Side-chain edits in a minibinder against a sulfurtransferase

The starting design was a 63-residue, three-helix minibinder, modelled with its first and third helices lying against a sulfurtransferase from an Acidiferrobacteraceae bacterium. All structures and binding outcomes described here were predicted computationally, and none was measured.

Target sequence: MVENVWFLVDQAEEQIDVLSVEEFENEISAGTAVGLDIRDTRDRIRQGVIANTLHAPRGMLEFLVDPNSGYHDSMFDPSKRYILYCGLGGQSALAAKTMLEMGYKNVGHLGPGLTGWGEAGKPIDTVDK

Starting binder sequence: MPEETEEERRRREKELFREFRRKFSELLKDPDFKEFFFSDGGKALKIAEAFYRELKERAERAQ

Predicted starting complex, target first:
Amino acid sequence: MVENVWFLVDQAEEQIDVLSVEEFENEISAGTAVGLDIRDTRDRIRQGVIANTLHAPRGMLEFLVDPNSGYHDSMFDPSKRYILYCGLGGQSALAAKTMLEMGYKNVGHLGPGLTGWGEAGKPIDTVDK
Amino acid sequence: MPEETEEERRRREKELFREFRRKFSELLKDPDFKEFFFSDGGKALKIAEAFYRELKERAERAQ
Repeated sequence: MVENVWFLVDQAEEQIDVLSVEEFENEISAGTAVGLDIRDTRDRIRQGVIANTLHAPRGMLEFLVDPNSGYHDSMFDPSKRYILYCGLGGQSALAAKTMLEMGYKNVGHLGPGLTGWGEAGKPIDTVDK
Repeated sequence: MPEETEEERRRREKELFREFRRKFSELLKDPDFKEFFFSDGGKALKIAEAFYRELKERAERAQ
């Protein structure tokens, strides 16, 4: 039997910070956390992005966060706070759990994702890449 | 009637979004809805927003 991915998402959320739209907005604007869009470039173009967040696509994330992988991106510093987002809060929950398991101590995600952000009427910026 | 604290509101909203995710994933098992939802990636987000908004509104009316 294949495990239910939404059960795994629920389990991940028990181990990480889960932020509401307002909590995420406040931390990004105050600079207390680095927001990370982990969606593919195609989704960013089709759906837009949240301003003042960085992009680290899900498929490379484990390699980018590891300072010893050879793929490390300097945006990743284990002493900082990272709040990930995606469309529905599924991928971002799993990705945040992976970062926690790899040694990042201060990681969470935007629980309702871009879906909740848009539902709340928050601005979504267009991008061409 | 007791006023909801901010912590209680945040918990309720998190659980509500989890309920939305479960319900939405069941809708996507319908092949006609799945085809509709995935036909235009730009519209997919707006469709999800609309269903989540409706779920929230129904939860508010259930008092």

On binder helix 1, Phe17 and Phe20 covered a patch around target Leu88 and Thr115. Binder Arg10, Arg18 and Arg21 formed salt bridges with the target's acidic Glu23, Glu13 and Asp10, while binder Ser25 rested against target Trp6. On helix 3, Leu45, Ala48, Glu49 and Tyr52 followed the target helix from Leu114 to Glu119, and binder Arg53 and Lys56 paired with that glutamate. Each mutant was made from, and compared with, the best binder so far, called the parent.

Glu49→Ile, in helix 3, was predicted to weaken binding greatly. The glutamate had lain against target Thr115, Gly118 and Glu119. With a branched, nonpolar side chain in its place, the binder could not be positioned reliably, leaving no new contacts to interpret. The edit was dropped.

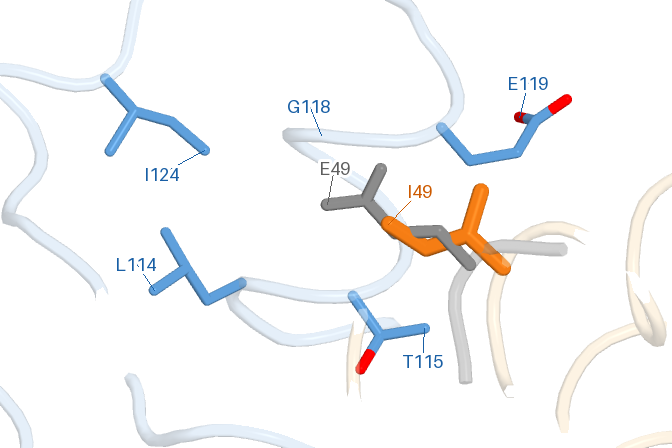
Glu49→Ile laid onto the parent's pose near target Thr115, Gly118 and Glu119, with the old side chain in gray, the new one in orange and target residues in blue. Dashes in these pictures mark polar contacts in a single prediction; the description keeps to bonds found in a majority of the models.

Phe37→His + Gly41→Ser + Glu49→Ile came out ahead in the prediction and became the parent. At the start of helix 3, Ser41 kept glycine's backbone hydrogen bond to target Gln47 and added a hydrogen bond to target Asp43. Binder Ile49 touched the same residues as the glutamate had, and position 37 in helix 2 had no consistent target contact before or after. Elsewhere, binder Arg18 gained a salt bridge to target Asp10, binder Phe24 reached target Leu88, and binder Lys14 lost a hydrogen bond to target Val18. The serine's hydroxyl may have helped, but no edit could be credited individually. The effect of Ile49 apparently depended on the accompanying edits.

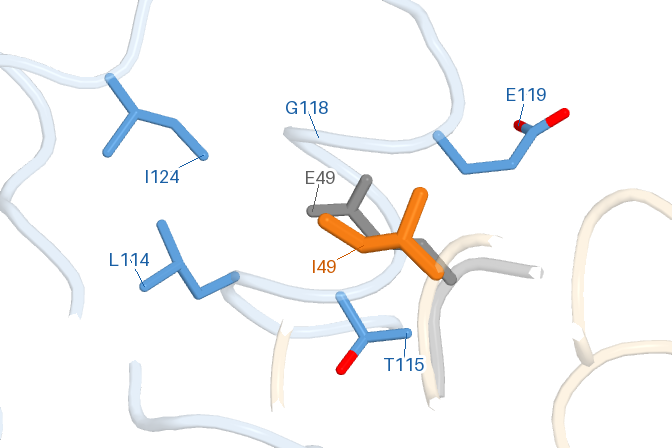
Glu49→Ile beside target Leu114, Thr115, Gly118 and Glu119.

Ser41→Glu was predicted to be highly damaging, and the serine stayed. No dependable binding arrangement emerged. Since the serine had hydrogen-bonded to target Asp43, a longer, negatively charged side chain plausibly replaced that bond with repulsion.

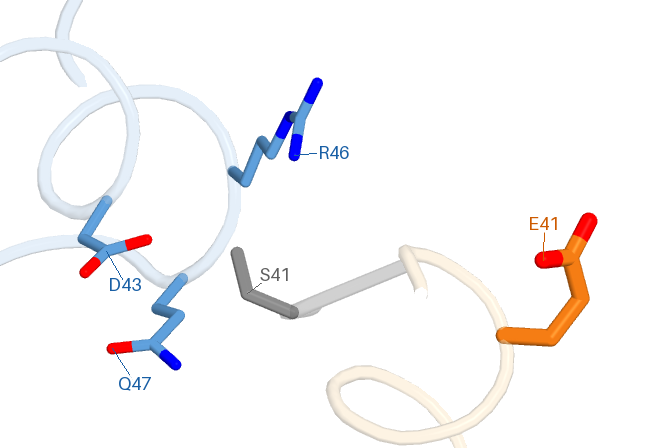
Ser41→Glu laid onto the parent's pose near target Asp43, Arg46 and Gln47.

Phe24→Tyr, in helix 1, was predicted to strengthen binding and was carried forward. Both rings rested on target Leu88, and the added hydroxyl found no evident partner, so the contacts did not explain the gain.

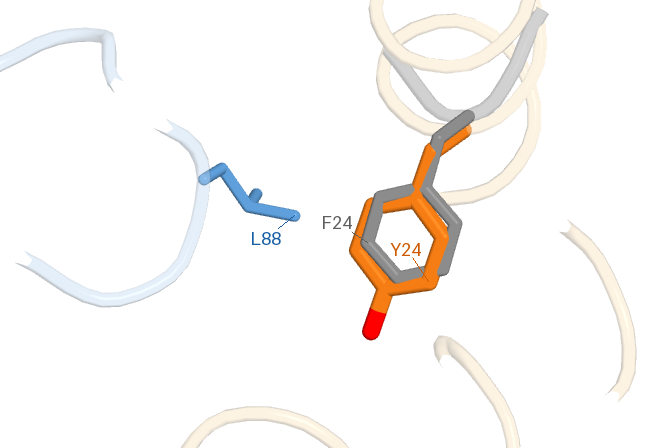
Phe24→Tyr next to target Leu88.

Glu15→Arg + Phe17→Tyr + Ser39→Glu was predicted to leave binding about unchanged, and the parent was retained. Binder position 15 stayed out of the interface. Tyr17 still met target Gly111 and Pro112 but lost phenylalanine's contact with target Leu88 and Thr115. In helix 2, Glu39 made a backbone hydrogen bond to target Arg46, which the serine had only grazed. Losses and gains may have cancelled.

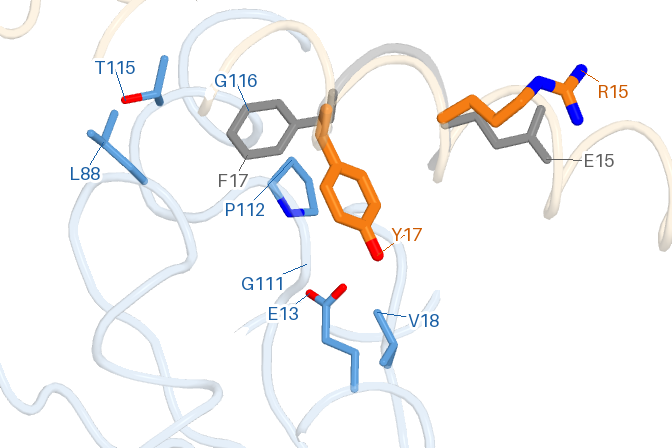
Phe17→Tyr and Glu15→Arg with target Glu13, Leu88, Gly111, Pro112 and Thr115.

With Phe17→Tyr alone, the mutant was predicted to bind worse and was set aside. The ring again lost target Leu88 and Thr115, and new polar contacts from binder Arg18 and Arg21 did not make up the difference. A hydroxyl probably suited this largely nonpolar patch poorly and displaced the ring.

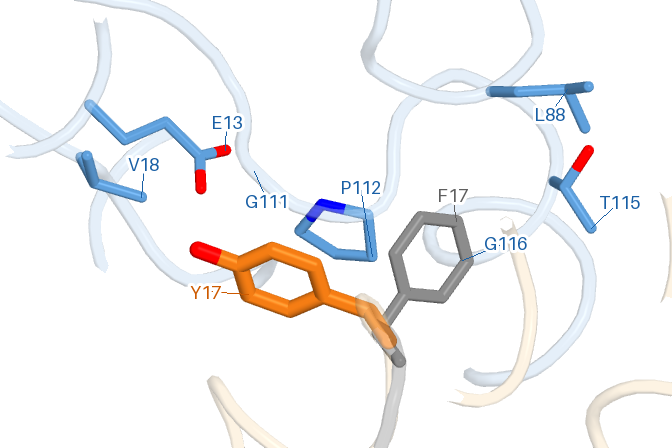
Phe17→Tyr among target Leu88, Gly111, Pro112 and Thr115.

Ser25→Asn, in helix 1, came out behind in the prediction and was not kept. Asparagine touched and hydrogen-bonded to target Trp6 just as serine did in the parent. One turn away, however, binder Arg21 lost its salt bridges to target Asp10 and Glu13, suggesting that the larger side chain disturbed its neighbour.

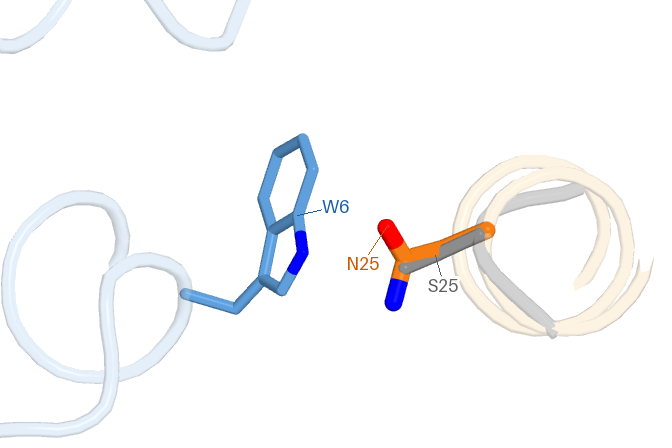
Ser25→Asn beside target Trp6.

Asp40→Gln + Tyr52→Arg + Arg53→Lys was predicted to destabilize the complex severely and was discarded. Binder loop position 40 remained at the fringe of target Arg46. In helix 3, Arg52 lost the tyrosine's contact with target Gly116, and Lys53 touched target Glu119 without arginine's salt bridge or hydrogen bond to its backbone. A flat ring can lie close over glycine, and arginine can bond in more directions than lysine, so either loss could have contributed.

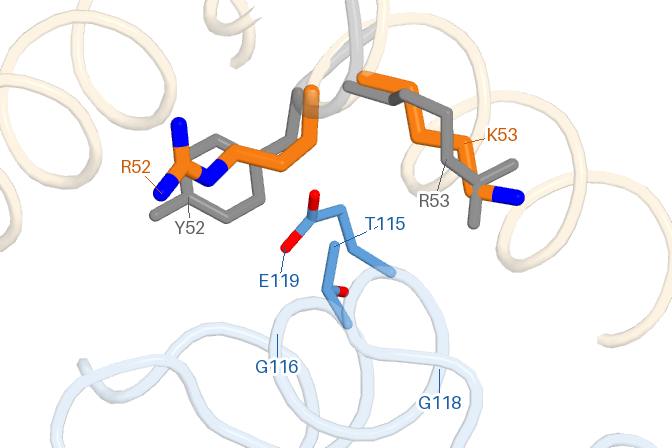
Tyr52→Arg and Arg53→Lys with target Thr115, Gly116, Gly118 and Glu119.

On its own, Ser39→Glu was predicted to be advantageous, and this mutant became the parent. A marginal contact with target Arg46 again became a backbone hydrogen bond. Negative charge near the arginine may also have helped, although no salt bridge appeared. The result supported the idea that this edit had offset Phe17→Tyr when the two occurred together.

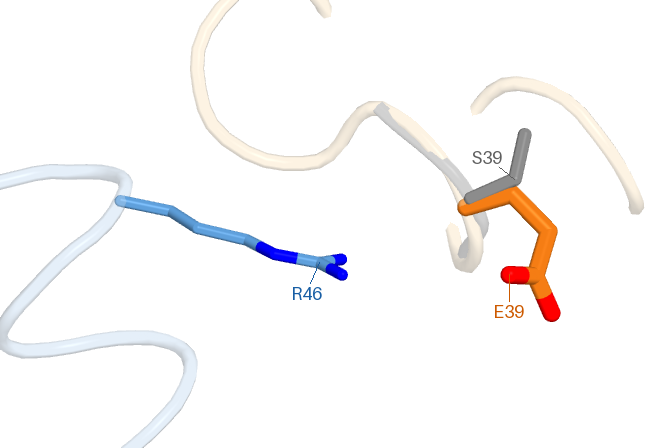
Ser39→Glu next to target Arg46.

The mutant Ser41→Tyr + Leu45→Ala + Ile49→His fell far behind in the prediction and was dropped. It had no reliable placement on the target. In the parent, these helix 3 residues had bonded to target Asp43 and covered target Gln47, Leu114, Thr115 and Gly118. Crowding at binder position 41, lost nonpolar surface at 45 and added polarity at 49 were all possible causes.

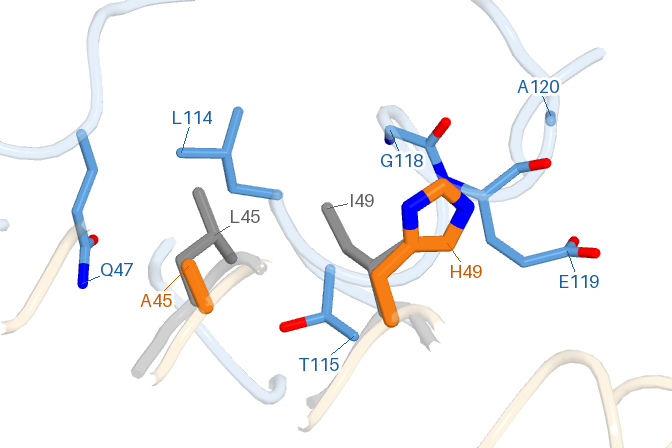
Ile49→His and Leu45→Ala with target Gln47, Leu114, Thr115, Gly118 and Glu119.

For Phe17→Leu + Ile49→Gly + Tyr52→Ile, much weaker binding was predicted, and the parent stood. Binder Leu17 no longer reached target Leu88 or Thr115, Gly49 scarcely met the target, and Ile52 exchanged target Gly116 for Thr115. All three side chains were smaller, which probably loosened the fit along both helices, and glycine may also have made helix 3 less stable.

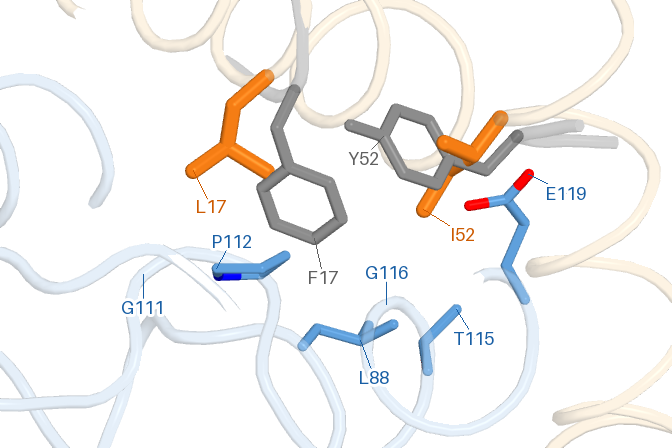
Phe17→Leu and Tyr52→Ile with target Leu88, Pro112, Thr115, Gly116 and Glu119.

Glu35→Arg was predicted to be tolerated, with no clear change in binding, and was not adopted. Neither side chain at this helix 2 position engaged the target consistently, which likely explained why reversing the charge mattered so little.

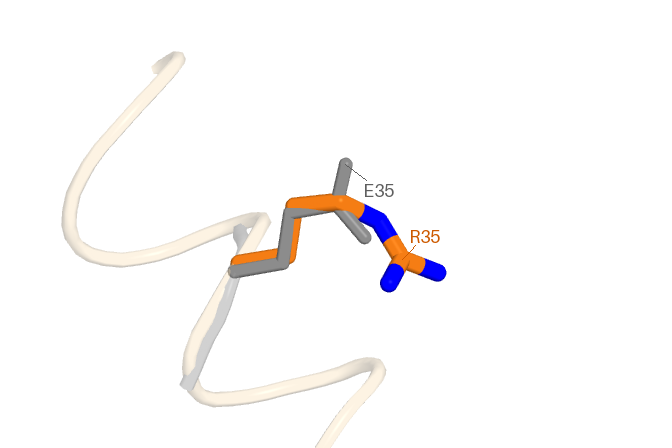
Glu35→Arg, with no target residue close enough to be drawn.

Phe38→Tyr + Glu39→Asn + Asp40→Leu was predicted to weaken binding sharply and was rejected. Binder Tyr38 lost the backbone hydrogen bond that phenylalanine had made to target Arg46, whereas Asn39 kept its own and Leu40 stayed peripheral. The edits also removed two negative charges near that arginine. Either the lost bond or the weaker attraction could have mattered.

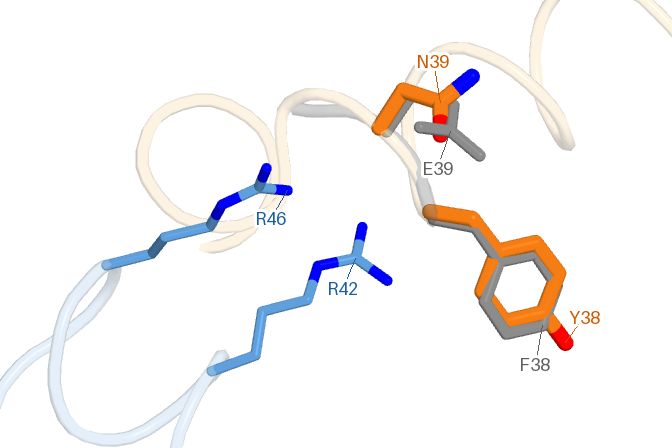
Phe38→Tyr and Glu39→Asn near target Arg42 and Arg46.

Arg10→Lys, early in helix 1, came out about level in the prediction, so the arginine remained. Lysine preserved the salt bridge to target Glu23, suggesting that either positive side chain could serve here.

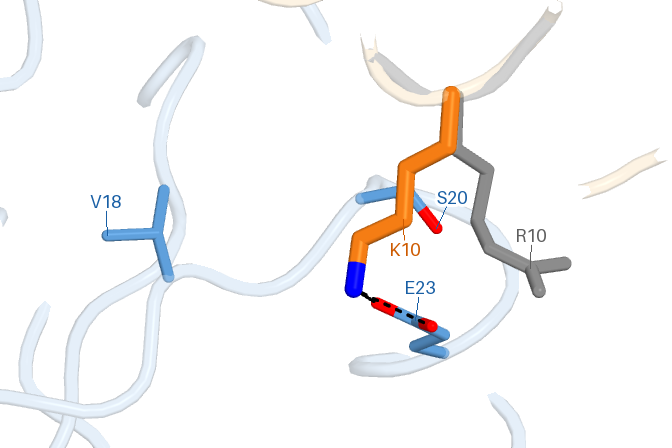
Arg10→Lys with target Val18, Ser20 and Glu23.

The mutant Arg21→Gly + Ser25→Ala + Arg53→Lys was predicted to bind far worse and was discarded. In the parent, Arg21 had lain against target Trp6, paired with target Asp10 and Glu13, and hydrogen-bonded to the target backbone at Leu88 and Gly89. Glycine did none of this. Binder Ala25 also lost target Trp6, and Lys53 again lacked the salt bridge to target Glu119. Removal of the Arg21 network was the most conspicuous change, though its share of the damage was not isolated.

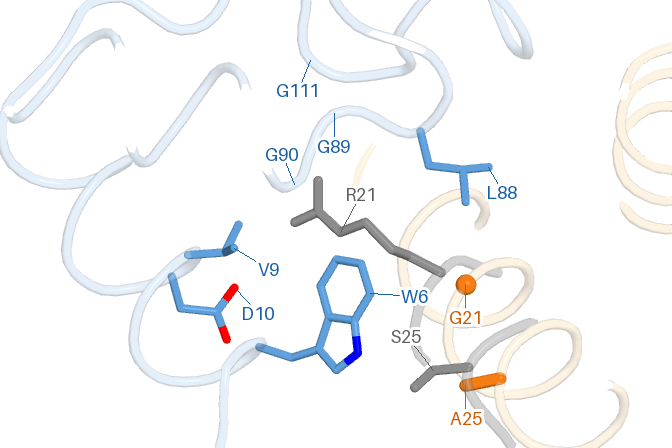
Arg21→Gly and Ser25→Ala with target Trp6, Asp10, Leu88 and Gly89.

Leu45→Trp, in helix 3, was predicted to destabilize the complex, and leucine was kept. Tryptophan retained target Gln47 and Leu114 and reached target Ile124, but gave up target Thr115. The bulky ring presumably fitted this surface less closely than leucine did.

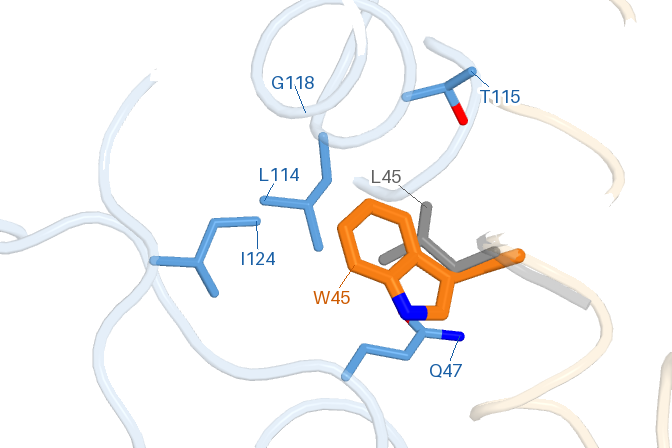
Leu45→Trp among target Gln47, Leu114, Thr115 and Ile124.

Phe20→Tyr + Arg21→Gln + Ile49→Val was predicted to be very damaging and was not carried forward. Binder Tyr20 and Val49 kept their predecessors' partners. Neutral Gln21 still met target Trp6 and the Leu88 backbone, but lost the salt bridges to target Asp10 and Glu13 and the bond to target Gly89. Binder Ser25 also lost its hydrogen bond to target Trp6. This again pointed to a need for arginine at position 21, without ruling out the other edits.

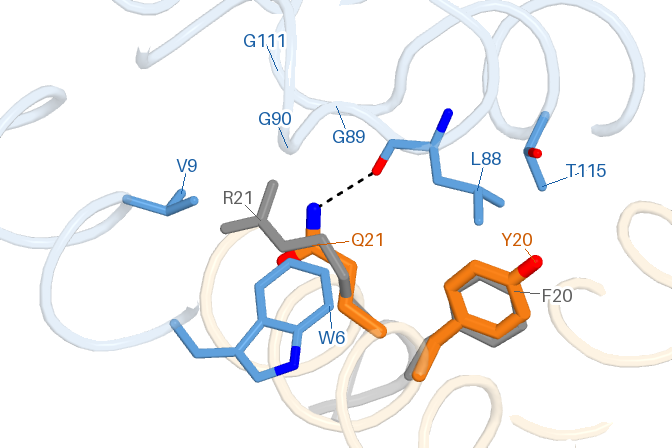
Arg21→Gln and Phe20→Tyr with target Trp6, Leu88, Gly89 and Thr115.

Tyr24→Met came out behind in the prediction, leaving the parent in place. Methionine did not maintain the ring's contact with target Leu88, perhaps because a flexible chain offered a less settled surface than a rigid aromatic one.

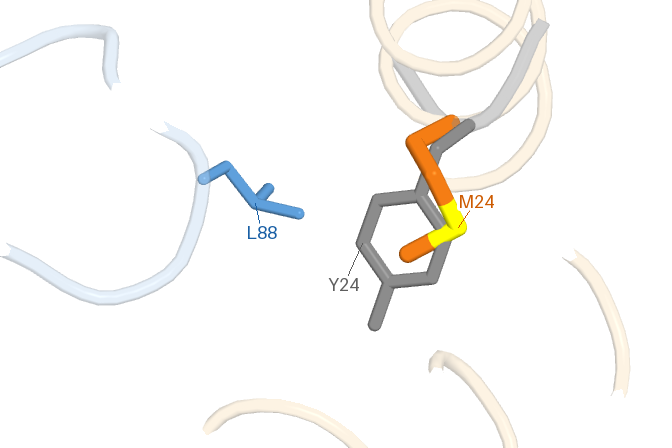
Tyr24→Met next to target Leu88.

Phe20→Leu + Ser41→Asp + Leu45→Tyr was predicted to weaken binding greatly and was dropped. The complex was too uncertain for contacts to be assigned. Binder Asp41 would have put negative charge near target Asp43, as Glu41 would have. Reduced coverage of target Leu88 by Leu20 and the extra bulk of Tyr45 might have added to the penalty.

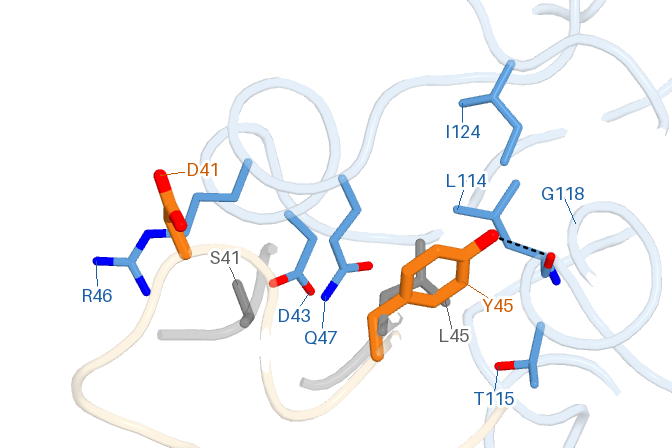
Leu45→Tyr and Ser41→Asp with target Asp43, Arg46, Gln47, Leu114 and Thr115.

The best design overall carried Phe24→Tyr + Phe37→His + Ser39→Glu + Gly41→Ser + Glu49→Ile. It was predicted to bind far better than the starting design, and its interface was modelled with confidence.

Final binder sequence: MPEETEEERRRREKELFREFRRKYSELLKDPDFKEFHFEDSGKALKIAIAFYRELKERAERAQ

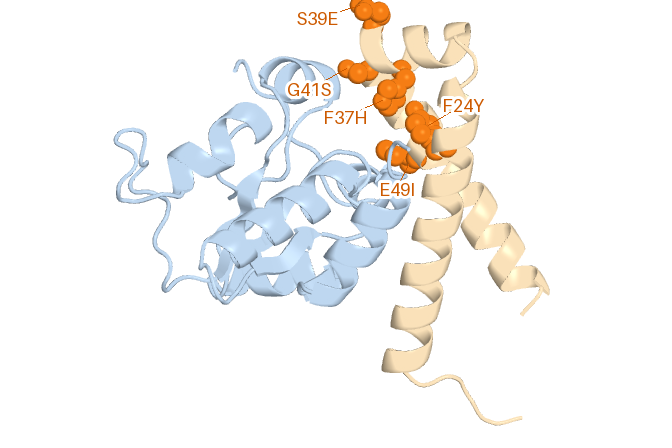
The final complex, with the target in pale blue, the binder in pale orange and the side chains that differ from the start as orange spheres.

Against this target, the predictions favored a helix 1 that covered target Leu88 with aromatic rings: phenylalanine at binder positions 17 and 20, and tyrosine at 24. They favored Arg21 facing target Trp6, Asp10 and Glu13, supported by Arg18 and a small Ser25, while either arginine or lysine served at position 10. Near target Arg46 and Asp43, they favored the backbone bonds of binder Phe38 and Glu39 and a small, neutral hydrogen-bond donor at 41. Along helix 3, they favored aliphatic Leu45 and Ile49 over target Thr115, with Ile49 succeeding only alongside His37 and Ser41, followed by aromatic Tyr52 over target Gly116 and Arg53 and Lys56 against target Glu119.

The predictions disfavored tyrosine at binder position 17, methionine at 24, asparagine at 25, an acid at 41 and tryptophan at 45. Less directly, since the evidence came from combined edits, they also argued against replacing Arg21, Tyr52 or Arg53, shrinking the nonpolar side chains at the interface, or removing the binder's acidic residues near target Arg46.